# Substitutions in a nanobody directed at a ribonuclease P protein

A tyrosine, followed in its helix by two lysines, is the most distinctive residue of the site considered here. The site lies on the protein component of ribonuclease P from a Clostridiales bacterium and mixes positively charged side chains with aromatic and aliphatic ones. Nothing was tested at the bench: all structures and effects on binding were computed predictions.

Target sequence: MKINTIRENHLFTRTYKKGKTSVQKPLVVYFLKDSRRSTGLRVGLTVNKKLGGAVERNRVRRILREAFRTIVLAYPELQQSGGLMIIVARSAAFGSQVKTQDMTVALKRALENLGLV

Starting nanobody (VHH) sequence: DVQLVESGGGLVQPGGSLRLSCAASGRTSSIIAMGWFRQAPGKEREFVVAITEGGSTIDAVSLEGRFTISRDNAKNTVYLQINSLRPEDTAVYYCASTDPDKDGFGGDPSEPRYWGQGTLVTVSS

Structure prediction before any mutation:
């Protein structure tokens, strides 16, 4: 499955500043609805390098990507939400006991709180 | 750099209310969110609440809605209204702000970049 990503720094900045936000223990979701985008969702998945070494960050990024893919498979209309979404890994995501299903539950909860699923 | 100055702390009775202020100065255009943390004696500093430039609020789920944040953009100031104060709310309250690095990171309001000196709130009869 292809994730349509945010590449532009100014779109990250705008989404952080103006987006609606839901905070969960292992992650934060920012969502900014963009009416100029007719059907597409663009997503940024971020893992702050200060939270762990390269191996740990890659594990967290993989888990987060898989959690996002799981949610999109369950709620395919999410890809049509027309906006910008940033999903930020938090320090709790680096716990050795945190697995893909934990991130998936947290992500689903965040998206429910934002009215997206 | 960003400077954050808190005010409004003090001694208050249980059940009372208090309003804390935090004024930002310096390179304030880079601030994404401002918020409040607290540290009780002998405890880890914990996230309380934050607000983005656009007005979205982010609350710690454990605070039961007793803490309300607001923002005055013209003054680069955020306020924390604390209602129904309890002895366990006794803590040093820190203002904090987030600032994305050049890659757009810095989006976890619970891991801010800049901190104020703190203002003490004591809840005691």

Numbering is sequential along each chain and follows no antibody scheme. Each step altered the baseline, meaning the best design so far, in its binding loops (CDR1, CDR2 and CDR3).

Step 1. G104S added a small hydroxyl side chain to CDR3. The glycine had no assignable contacts, because the starting nanobody could not be placed reliably on the target. The result was a predicted loss, and the substitution was dropped. The variant's position was also uncertain, leaving no structural explanation.

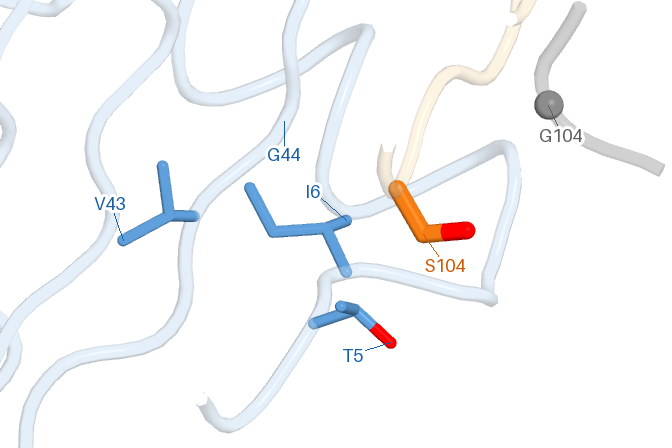
G104S near target T5, I6 and V43, with the earlier binder overlaid on the new pose, the old residue in gray, the new in orange and the target in blue. Only one of the repeated predictions is pictured each time, with dashes for its possible hydrogen bonds; the description keeps to bonds found in a majority of the models.

Step 2. F105Y/G107E introduced a hydroxyl and a negative charge at two CDR3 positions whose partners were likewise unknown. This variant was predicted to bind more weakly and was set aside. It still lacked a dependable orientation, and the two effects could not be separated.

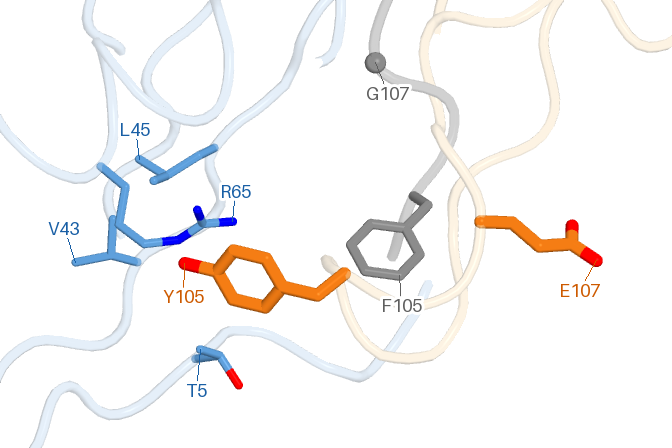
F105Y/G107E near target V43, L45 and R65, with the earlier binder overlaid on the new pose.

Step 3. S30D replaced a CDR1 serine, also without known contacts, with aspartate. A predicted gain made this the baseline. The nanobody now took up a defined position, although D30 itself made no consistent contact. Long-range attraction to the basic target may have helped, but the contacts did not establish a cause.

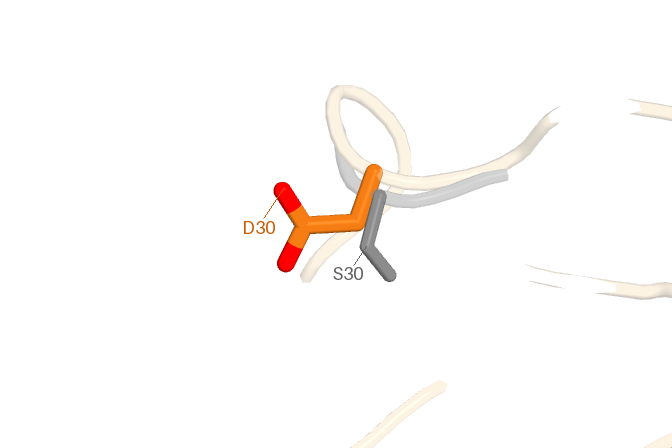
S30D, with no target residue near enough to be drawn.

Step 4. G54H/F105W enlarged one residue in CDR2 and one in CDR3. G54 had formed a backbone-to-backbone hydrogen bond with target K17, and F105 had rested against target N48. The predicted loss was large, and both were rejected. The binding mode became uncertain. Close backbone pairing may leave little room for histidine, although the tryptophan could also have been responsible.

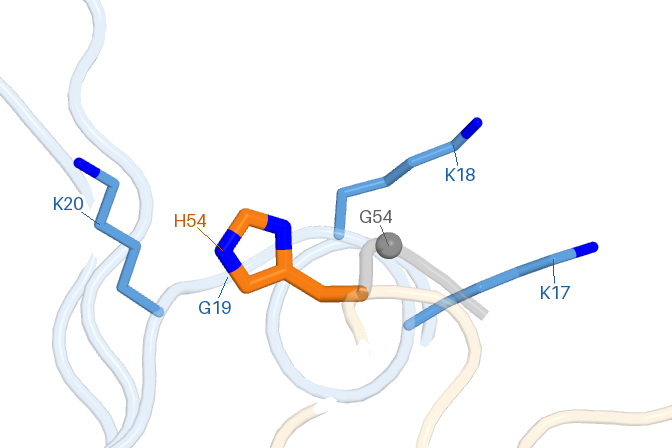
G54H beside target K17, K18, G19 and K20.

Step 5. S56G/P100L removed a CDR2 hydroxyl that hydrogen-bonded to the backbone of target G19 and replaced a CDR3 proline that grazed target T13. Predicted binding was essentially unchanged, so the baseline stood. G56 only brushed G19, while L100 packed against target Y16. Elsewhere, binder E53 lost its salt bridge to target K18 but gained a backbone hydrogen bond with target K17, and binder P109 met target V28. These exchanges plausibly cancelled out.

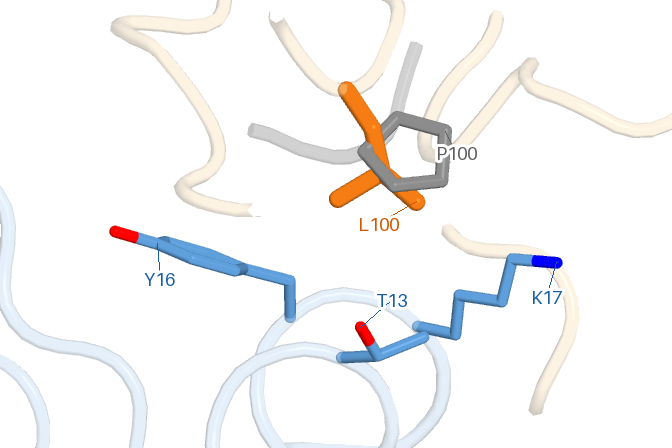
P100L beside target T13, Y16 and K17.

Step 6. I32W/G107F put aromatic rings into CDR1 and CDR3. I32 had lain against target Y16, and the backbone of G107 had hydrogen-bonded to target Y30. The pair was predicted to bind much more weakly and was discarded. No reliable complex emerged, perhaps because one or both rings crowded an already close contact.

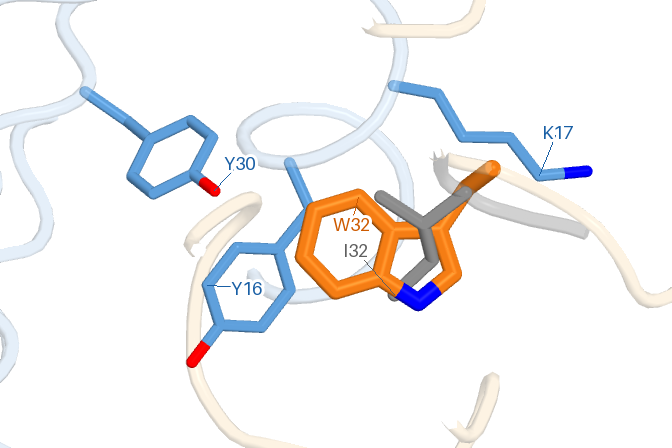
I32W overlaid on the earlier pose, near target Y16, K17 and Y30.

Step 7. E111L exchanged a CDR3 glutamate, in light contact with target L51 and S91, for leucine. A predicted loss followed, and glutamate stayed. The variant could not be positioned with confidence. Such light contacts hardly explained this, but the negative charge may have been useful near the target's lysines even without a salt bridge.

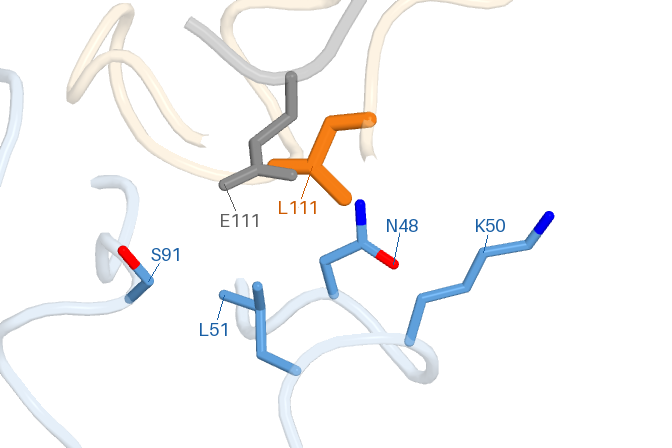
E111L overlaid on the earlier pose, near target K50, L51 and S91.

Step 8. G106T/G107K gave side chains to adjacent CDR3 glycines. G106 had no regular partner, whereas G107 made the backbone hydrogen bond to target Y30. The substitutions brought a large predicted loss and were not kept. The defined pose disappeared. The loop may have needed backbone angles that favor glycine, or the basic surface may have repelled the lysine.

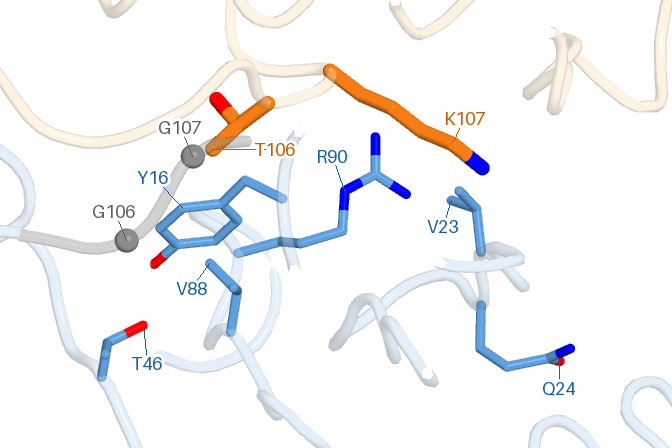
G106T/G107K overlaid on the earlier pose, near target Y16, V23, V88 and R90.

Step 9. I32Y changed only the CDR1 isoleucine that packed against target Y16. Binding was predicted to be much weaker, so isoleucine remained. No new contacts could be assigned reliably. Because this substitution stood alone, it suggested that the space beside Y16 suited a compact, branched hydrocarbon better than a long aromatic group, in keeping with step 6.

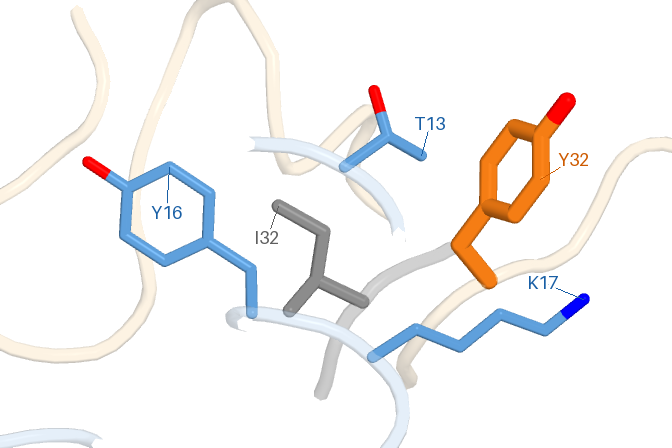
I32Y beside target T13, Y16 and K17.

Step 10. D108W replaced a CDR3 aspartate that both lay against target R90 and formed a salt bridge with it. The variant was rejected after a large predicted loss. Its placement was doubtful. Tryptophan removed the charge and added considerable bulk, and the position probably called for a small polar group.

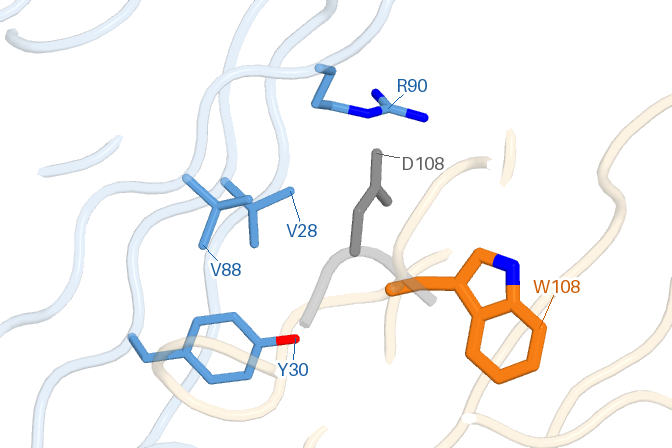
D108W overlaid on the earlier pose, near target V28, Y30, V88 and R90.

Step 11. F105S/G107D removed the ring touching target N48 and added a carboxylate to the glycine bonded to target Y30. This design was predicted to bind more weakly, leaving the baseline unchanged. It had no trustworthy pose. Glutamate, phenylalanine, lysine and aspartate at binder position 107 had all accompanied losses, suggesting a need for glycine, though none was tried alone.

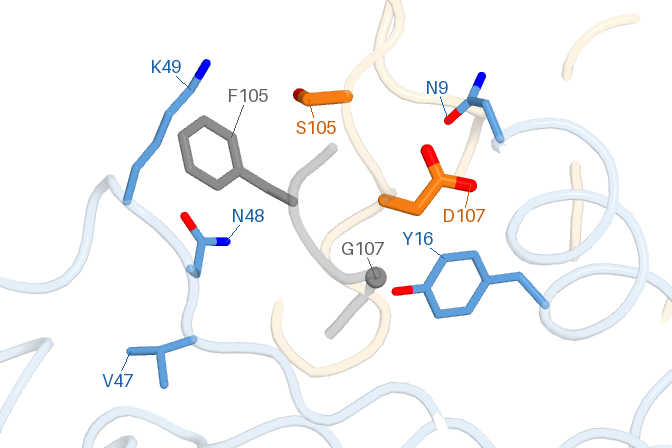
F105S/G107D near target N9, Y16, N48 and K49.

Step 12. E111P substituted proline for the glutamate that skimmed target L51 and S91. The predicted loss was large, and E111 was retained. The complex again became ill-defined. Like leucine, proline removed the charge, but it also restricts the backbone and lacks an amide hydrogen, which may explain its greater cost.

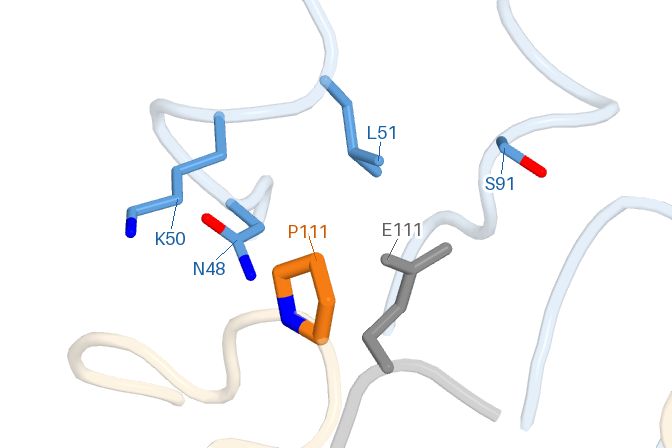
E111P overlaid on the earlier pose, near target N48, L51 and S91.

Step 13. F105Y/S110D added a hydroxyl to the ring against target N48 and made an acid of the CDR3 serine hydrogen-bonded to target R90. The variant was predicted to bind more tightly and became the baseline. Y105 touched target T46 as well as N48, while D110 formed a salt bridge with R90 and a hydrogen bond to the backbone of target S91. Binder D108 gave up its contacts with R90. In CDR2, T52 and T57 gained hydrogen bonds to target K17 and T21, respectively, and I58 settled against target Y30. Position 110 may have offered a better approach to the arginine, but neither substitution could be credited alone.

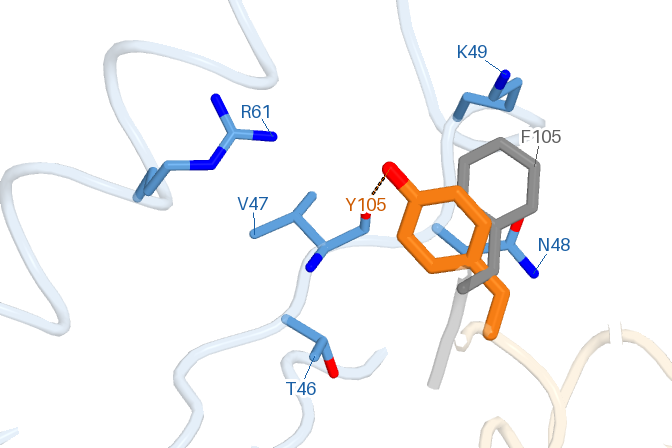
F105Y beside target T46, N48 and K49.

Step 14. Y105I/E111R replaced the tyrosine against target T46 and N48 and reversed the charge of E111, which by then packed against target N48 and L51. A large predicted loss left the baseline in place. The variant's orientation was unresolved. Repulsion of arginine by the basic surface would fit the earlier losses at position 111, though isoleucine may have contributed.

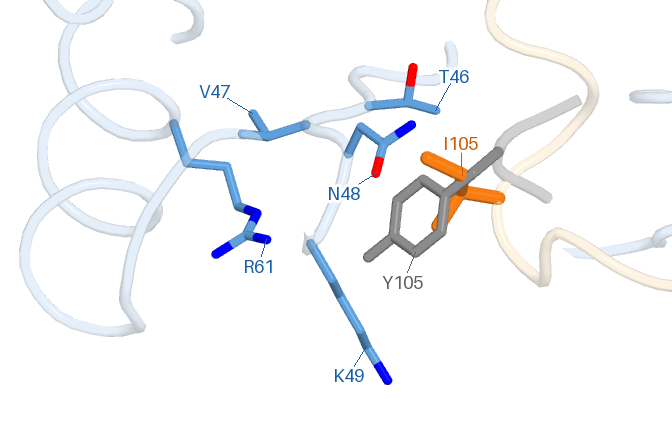
Y105I beside target T46, N48 and K49.

Step 15. E53L/G54I made two CDR2 residues hydrophobic. E53 had packed against target K17 and formed salt bridges with K17 and K18, while G54 had paired with the K17 backbone. The design was predicted to bind far more weakly and was dropped. No credible pose remained. Leucine could not form the salt bridges, and isoleucine may have obstructed the backbone pairing, as proposed for histidine in step 4.

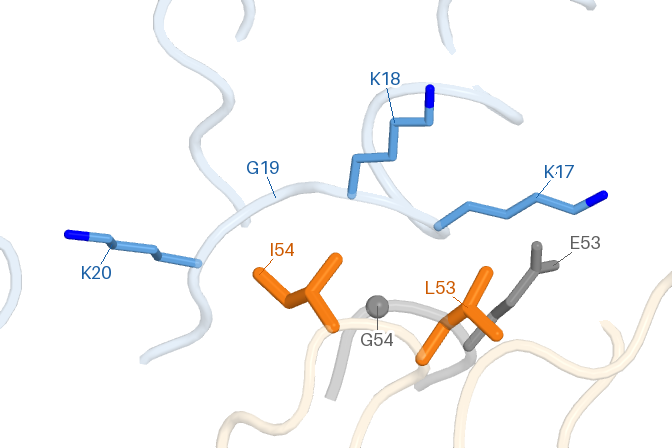
E53L/G54I beside target K17, K18, G19 and K20.

Step 16. Y105G/D108N removed the ring lying on target T46 and N48 and neutralized an aspartate that now touched and hydrogen-bonded to N48. The predicted gain was large, and both substitutions entered the baseline. G105 only grazed target Y16, but N108 packed against target V88 and hydrogen-bonded to the backbone of target A89. The backbone of binder G104 gained a hydrogen bond to target N9, and binder D110 added packing against R90, although binder D103 lost its packing against target K49. A more flexible loop with a neutral amide may have seated more closely, but the two contributions were not isolated.

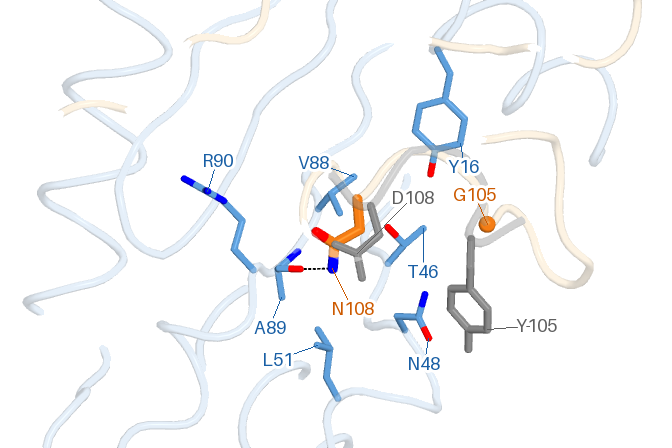
Y105G/D108N among target Y16, N48, V88, A89 and R90.

The best design was that of step 16, which differed from the start by S30D/F105G/D108N/S110D. It was predicted to bind much more tightly than the starting nanobody, and its interface was modelled with moderate confidence.

Final sequence: DVQLVESGGGLVQPGGSLRLSCAASGRTSDIIAMGWFRQAPGKEREFVVAITEGGSTIDAVSLEGRFTISRDNAKNTVYLQINSLRPEDTAVYYCASTDPDKDGGGGNPDEPRYWGQGTLVTVSS

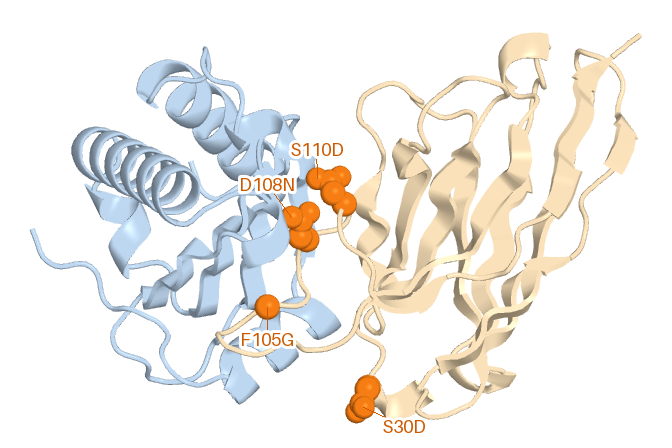
The final complex, with the target in pale blue, the binder in pale orange and the side chains that differ from the start as orange spheres.

The predictions favored a binder that held the target's Y16 to K18 segment with a compact hydrophobe, an acid and a close backbone approach. Binder I32 packed against target Y16 and K17, E53 paired with both lysines, and G54 bonded to the K17 backbone. Nearby, binder I58 covered target T21, V23 and Y30, although it was never varied.

In CDR3, the predictions favored glycine at 104 and 107, whose backbones bonded to target N9, Y16 and Y30, and a small polar residue at 108 beside target V88 and A89. Acids were preferred at 110, facing target R90, and at 111, beside target L51. Position 105 needed no ring, at least alongside N108. The predictions argued against large aromatics at 32 or 108 and against replacing E111. On the less direct evidence of paired substitutions, they also disfavored removing E53, giving side chains to G54 or G107, and bringing positive charge toward this basic surface.